# Side-chain changes at the interface of a minibinder and a DUF302 protein

The starting design was a helical minibinder of 92 residues, modelled with its fourth helix lying against a DUF302 domain-containing protein from the Bacteroidota/Chlorobiota group. All structures and binding changes described here were computed, not measured in the laboratory.

Target sequence: MEMFIKSESRYNIIESASKIESALTEANWKIMHVHHLHNSLKNHGYEVLPVIVMEVCRPDYSVRMLSLDNERIYSSLMPCRLSIFKTSDGKTWISRMNSGALAKEAGGVTEEVMTLAFEEIEKILAPLTK

Starting design: NISEEEKEEAVDEFKELLEDFFGSYEAYEDLVKLFEEAVDALGDAALVAELLKELKELFEEASKGKKKGPVTQEIVMNFAKDIFEDAIKEAQ

The predicted pose of the binder on its target:
Amino acid sequence: MEMFIKSESRYNIIESASKIESALTEANWKIMHVHHLHNSLKNHGYEVLPVIVMEVCRPDYSVRMLSLDNERIYSSLMPCRLSIFKTSDGKTWISRMNSGALAKEAGGVTEEVMTLAFEEIEKILAPLTK
Amino acid sequence: NISEEEKEEAVDEFKELLEDFFGSYEAYEDLVKLFEEAVDALGDAALVAELLKELKELFEEASKGKKKGPVTQEIVMNFAKDIFEDAIKEAQ
């Protein structure tokens, strides 16, 4: 079982981010923060290929998990993160955790909510990837 | 080798790029200041022209026929900062 899923984007980083932003907005997902990782590392004197991480959430799903004492342990996996990065061959990739597989190990409300979130994100990403 | 007039023209051109693609340069004064620093560091009209060409390509790619949301605009501005920082570092 792969812990992460990596799909090649049909688009460059900027267009990938734009299409993801539009699709998330249409699906009532919020982009809470963007980590400009390569820029942050450049500010500290390091050079890496472009990589950004979008923190995304659907608040109603978050509430279902965070309102329950036992399920709050999974907050360390929240919000969902979508990584958009380039590799040295010039390709652009979208990476995210295989949270659907992890959901099955959790069971209960967590399994239900994480499965819904995972399936929605994969549906959003599918037309943007090869 | 860049005259003061050429520097002012480059800054005006960058401000026009911000107006054209994001609707304002006043909202991005810090980015304009960073561009001015890059122009000063480069000190050469040909290098400044290449900087502007690279920025124009970035903004045109970002705008491909429709207005981009605020998150995409933020991402584009951070790539622009990368370009300025590279230009300043290369000039040193």
């Amino acid at each position: 079982m792969e812990m992460f899923i990596k799909s090649e984007s049909r688009y460059n980083i900027i267009e990938s981010a734009s299409k993801i932003e539009s699709a998330l907005t249409e699906a009532n997902w919020k982009i809470m923060h963007v980590h400009h990782l390569h820029n942050s590392l450049k500010n500290h004197g390091y050079e890496v290929l472009p990589v950004i991480v979008m923190e995304v959430c659907r608040p109603d799903y978050s509430v279902r998990m965070l309102s329950l004492d036992n399920e709050r342990i999974y907050s360390s996996l929240m919000p969902c993160r979508l990584s958009i990065f380039k590799t040295s061959d010039g390709k652009t990739w979208i990476s995210r955790m295989n949270s659907g597989a992890l959901a099955k190990e959790a069971g209960g409300v967590t399994e239900e909510v994480m499965t819904l979130a995972f399936e929605e994100i994969e549906k959003i990403l599918a037309p943007l990837t090869k | 080798n860049i005259s003061e007039e050429e520097k002012e023209e480059a800054v005006d051109e960058f401000k026009e790029l911000l107006e054209d693609f994001f609707g304002s340069y006043e909202a991005y004064e810090d980015l304009v200041k960073l561009f001015e620093e890059a122009v000063d560091a480069l000190g050469d009209a040909a290098l400044v022209a290449e900087l502007l060409k690279e920025l124009k390509e970035l903004f045109e790619e970002a705008s491909k026929g429709k207005k981009k949301g605020p998150v995409t605009q933020e991402i584009v501005m951070n790539f622009a900062k990368d370009i300025f920082e590279d230009a300043i570092k290369e000039a040193q």

Binder residues V71, I75, V76 and F79 covered a largely hydrophobic surface that included target I13, I14, I31, V34, P50 and I52. Polar contacts ran along the same helix, from binder T72 on target E21 to binder K89 on target E47, while E61 in the binder's third helix hydrogen-bonded to target N12. Each trial mutated the best binder so far, termed the template, and was judged against it.

## The fourth helix and its surroundings

What L58T and T72V did in the first trial was sharply reduce predicted binding. Binder L58 had only grazed target I14, whereas T72 had rested on target S18 and hydrogen-bonded to target E21. Valine has threonine's shape but lacks its hydroxyl, a plausible cause, although the variant could not be placed reliably on the target.

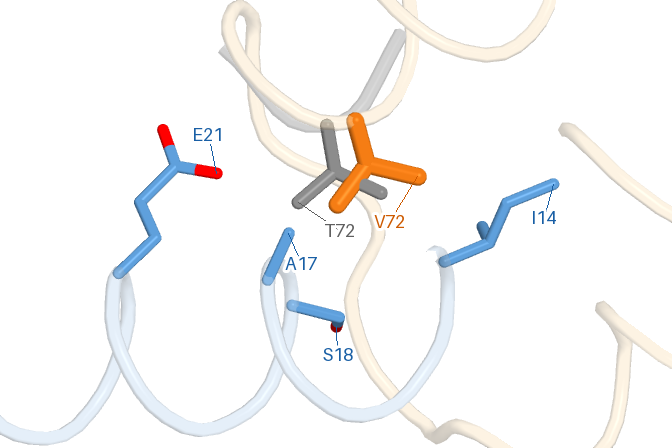
T72V near target I14, A17, S18 and E21, with the old side chain gray, the new one orange and target residues blue. Dashes in these pictures mark polar contacts in a single prediction; the text follows the consensus of the predictions, so the two can differ.

As for N78S and D86S, the binder ended up with weaker predicted binding. S78 kept the hydrogen bond to target H36. S86 replaced a salt bridge to target K42 with a hydrogen bond and removed a like charge near target E47. These mixed changes did not single out a cause.

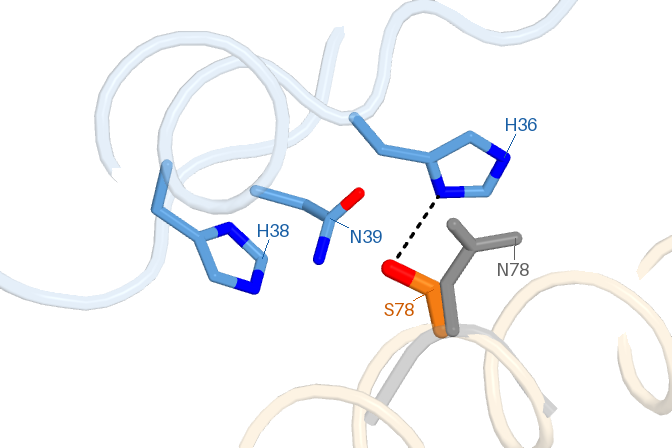
N78S beside target H36, H38 and N39.

Predicted affinity following G69F and E85N decreased relative to the template. Binder G69, in the loop before the fourth helix, had brushed target E21, and binder E85 had lain against target K42. No dependable complex emerged; the loop may have needed glycine's flexibility.

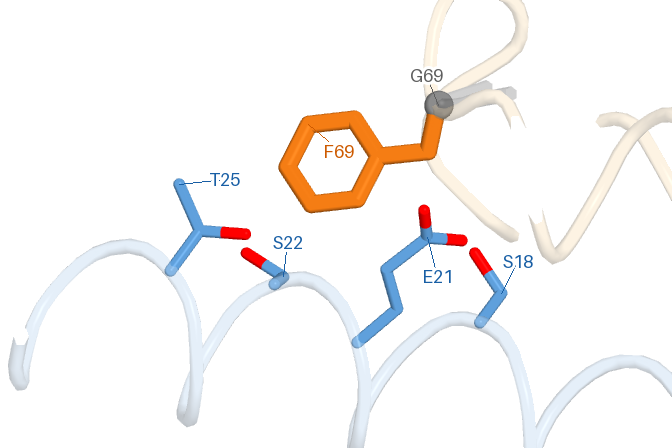
G69F near target S18, E21, S22 and T25.

The S63T and N78D mutant was classed as reducing predicted affinity. Position 63 made no lasting target contact. D78 retained the hydrogen bond to target H36, but binder E74 lost its hold on that histidine, suggesting competition between the neighbouring carboxylates.

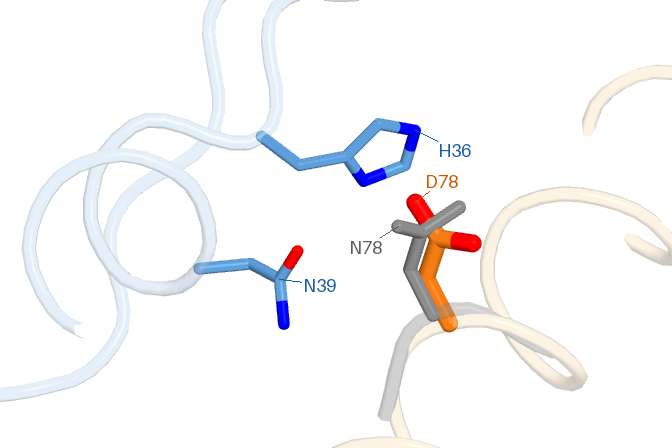
N78D beside target H36 and N39.

What K33E and E50K did was leave predicted binding essentially as it was, and neither was kept. These charge reversals, in the second and third helices, had no stable contact with the target before or after.

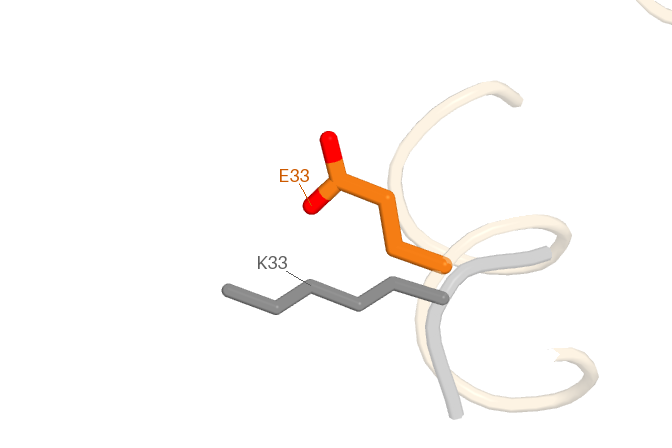
K33E, with no target residue close enough to be drawn.

With G69H and F79T, the binder was predicted to bind far worse. The ring of binder F79 had nestled among target I13, I14, H38 and P50, a space that the small, polar threonine probably could not fill. The variant had no reliable placement, and the loop mutation may also have contributed.

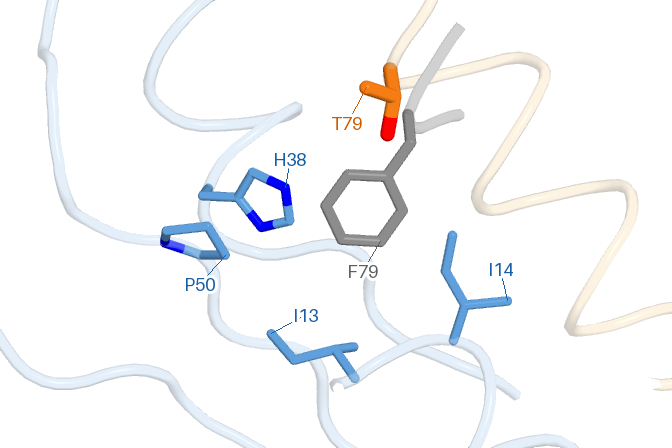
F79T among target I13, I14, H38 and P50.

Computed affinity following I75V and E85K was roughly maintained, and the template was retained. The shorter V75 still met target I52 but no longer reached target V34 or H36. K85 stayed against target K42 and added a hydrogen bond to target N43, so a loss and a gain may have cancelled.

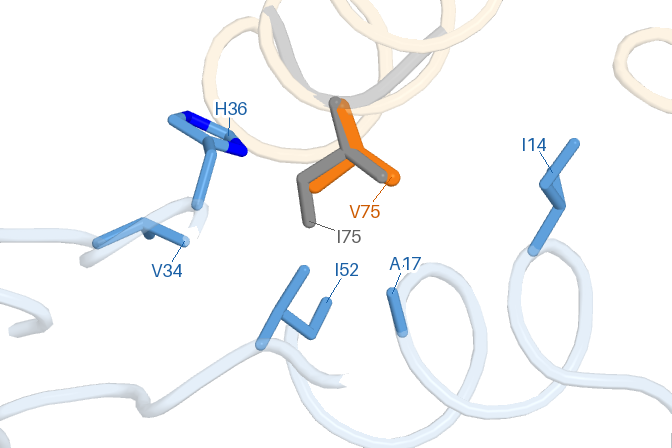
I75V among target I14, A17, V34, H36 and I52.

The mutant carrying E74N and D86E was predicted to be strongly affinity-reducing, with no well-defined binding mode. Asparagine may have been too short to reproduce the hydrogen bond from binder E74 to target H36. Glutamate at 86 preserved the charge that had paired with target K42 but had also sat near target E47.

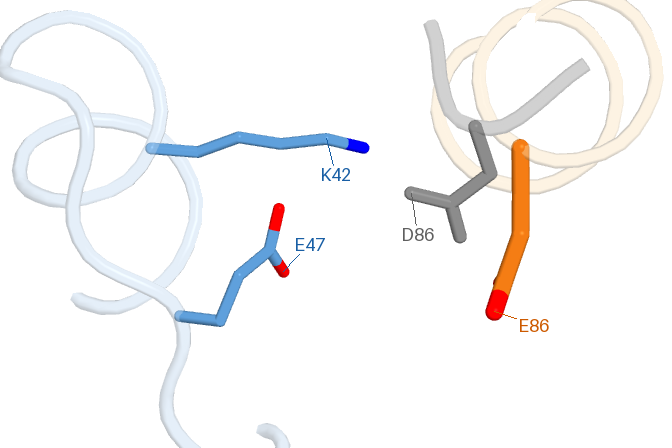
D86E beside target K42 and E47.

The effect of K68R and E74Y was a steep fall in predicted binding. Binder K68 had only skimmed target S18, while tyrosine put a bulky ring in place of the carboxylate that engaged target H36. The new contacts were uncertain, but this second loss involving binder E74 suggested that the glutamate mattered.

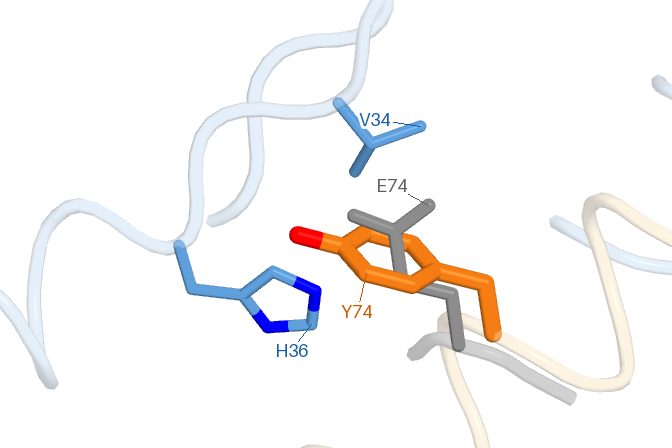
E74Y beside target V34 and H36.

## The third helix and the polar flank

As for G65A and E85Q, the binder was predicted to bind far better, and this variant became the template. Q85 remained against target K42 and hydrogen-bonded to target N39 and N43, as suits an amide that can both donate and accept. A65 lightly touched target E15 and S18. Nearby, binder A62 settled on target I14, and new backbone hydrogen bonds joined binder E61 to target N12 and binder K67 to target S18. Alanine may have steadied the loop leaving the third helix, although the two mutations' contributions could not be separated.

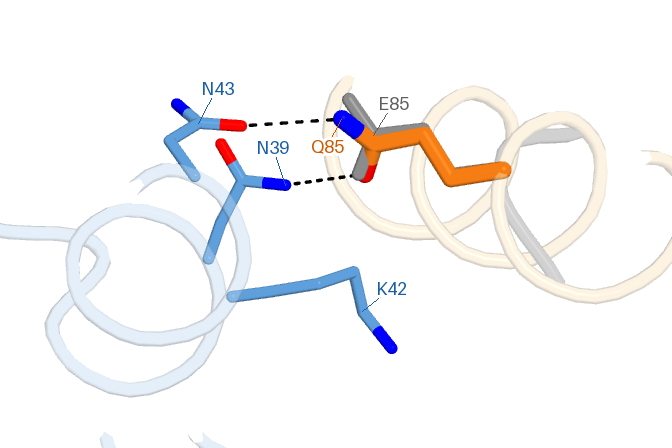
E85Q beside target N39, K42 and N43.

Predicted affinity following E61D and D86G increased, and both were carried forward. D61 kept only the backbone hydrogen bond to target N12. G86 gave up the salt bridge to target K42, which binder D82 took over, and removed the charge near target E47. Binder N78 gained contact with target N39, but binder I75 and N78 loosened their hold on target H36, and binder D82 lost its bond to target H38. Relief of repulsion may have helped, although D86S had offered the same relief in a pair that fared worse.

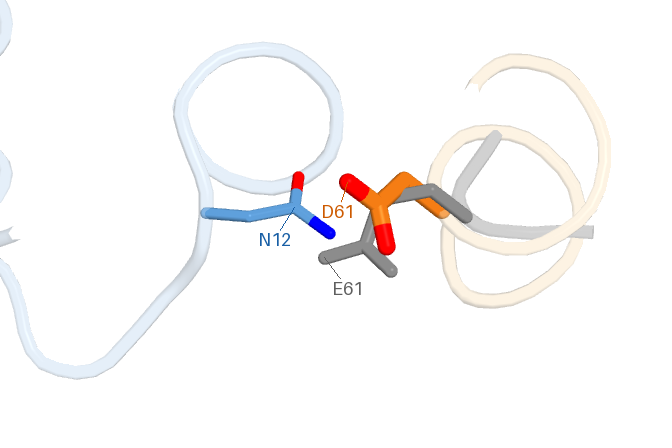
E61D beside target N12.

The D61T and I75F mutant was classed as greatly lowering predicted affinity, and its position on the target was unresolved. Binder D61 had held target N12 through a backbone hydrogen bond, and binder I75 had fitted against the target's strand residues V34 and I52. A rigid phenyl ring may have been too large there, though a β-branched threonine could also have disturbed the third helix.

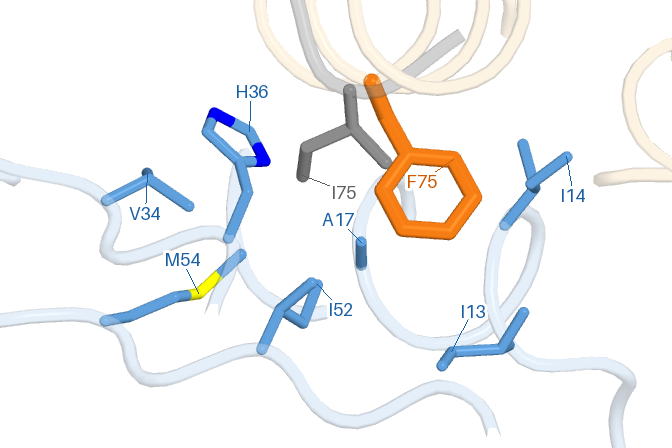
I75F, laid onto the earlier design's pose, among target I13, I14, A17, V34, H36, I52 and M54.

What E50K and K89F did was leave modelled binding about the same, so the template stood. Position 50 again made no steady contact. F89 lost the lysine's salt bridge to target E47 and its hydrogen bond to the backbone of target G45, implying that these peripheral contacts contributed little.

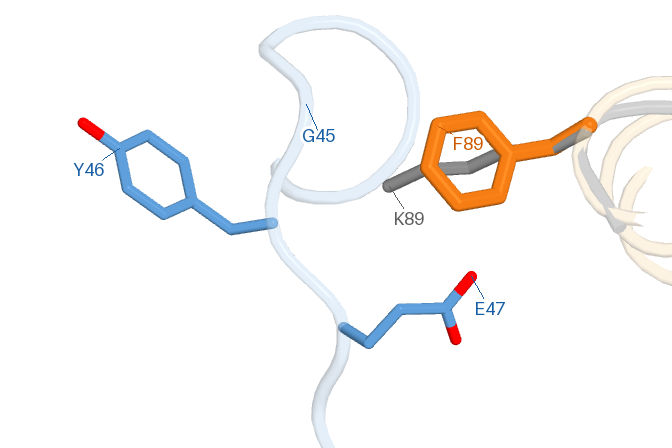
K89F near target G45, Y46 and E47.

## The hydrophobic patch and the surrounding helices

With N78Y and F79I, the binder ended up with much weaker predicted binding and no trustworthy orientation. Binder N78 had lain against target H36 and N39, where tyrosine may have been crowded. Isoleucine kept position 79 hydrophobic but probably could not span target I13, I14, H38 and P50 as the ring had.

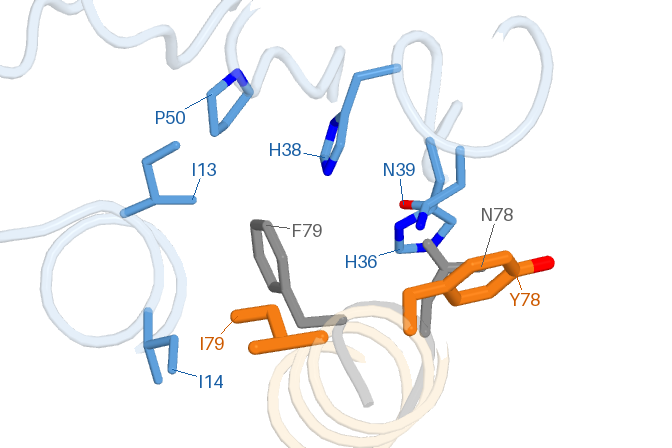
F79I and N78Y among target I13, I14, H36, H38, N39 and P50.

Expected affinity following A62L and A65E decreased sharply. L62 contacted target I14, as alanine had. E65 formed a salt bridge with target K19 but lay close to the like charge of target E15. Despite some gains elsewhere, binder D61 and K64 lost their contacts with target N12 and E15, respectively, suggesting that bulk or repulsion had shifted the third helix.

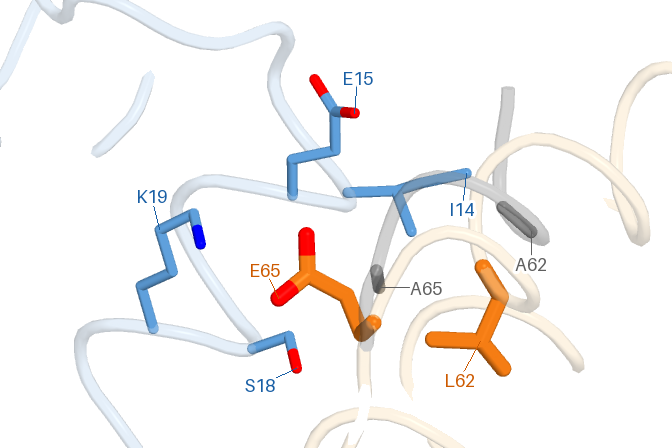
A65E and A62L near target I14, E15, S18 and K19.

The L34Y and A80I mutant was predicted to be affinity-enhancing, and both mutations were kept. Neither position, in the second and fourth helices respectively, made steady target contact before or after, so the contacts did not explain the gain. Altered packing within the binder was one possibility.

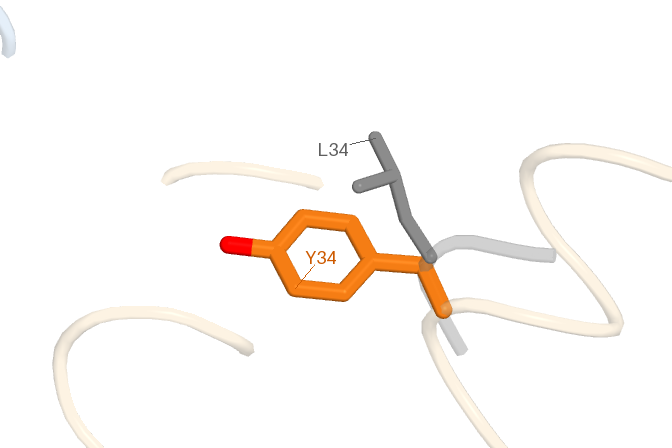
L34Y, with no target residue close enough to be drawn.

## The interface as a whole

The best design combined L34Y, E61D, G65A, A80I, E85Q and D86G. Its interface was modelled with confidence, and it was predicted to bind far better than the starting design.

Final design: NISEEEKEEAVDEFKELLEDFFGSYEAYEDLVKYFEEAVDALGDAALVAELLKELKELFEDASKAKKKGPVTQEIVMNFIKDIFQGAIKEAQ

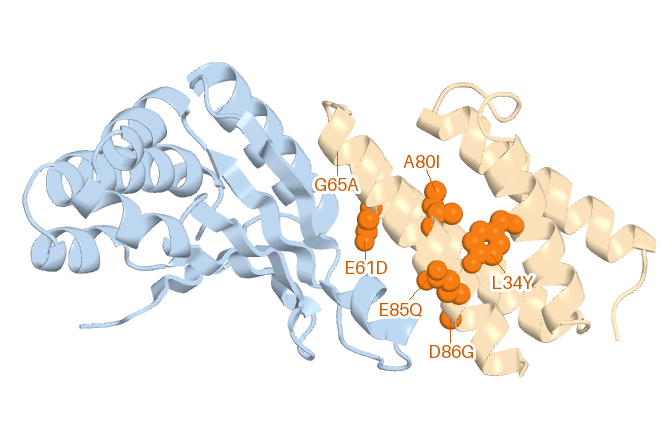
The final complex, with the target pale blue, the binder pale orange and side chains that differ from the start as orange spheres.

Because mutations came in pairs, preferences at single positions remained inferences. The predictions favored a helix presenting an aromatic F79 and a medium-sized aliphatic residue at 75 to the hydrophobic patch, alongside the untested V71 and V76. Around this core they favored polar partners: binder T72 for target E21, binder E74 for target H36, binder D82 for target K42, and binder Q85 for target N39 and N43. Small residues suited binder positions 62, 65 and 86, while 89 tolerated change. The predictions argued against removing the ring at 79, enlarging 62 or 75, placing an acid at 65, and replacing binder G69, T72, E74 or N78.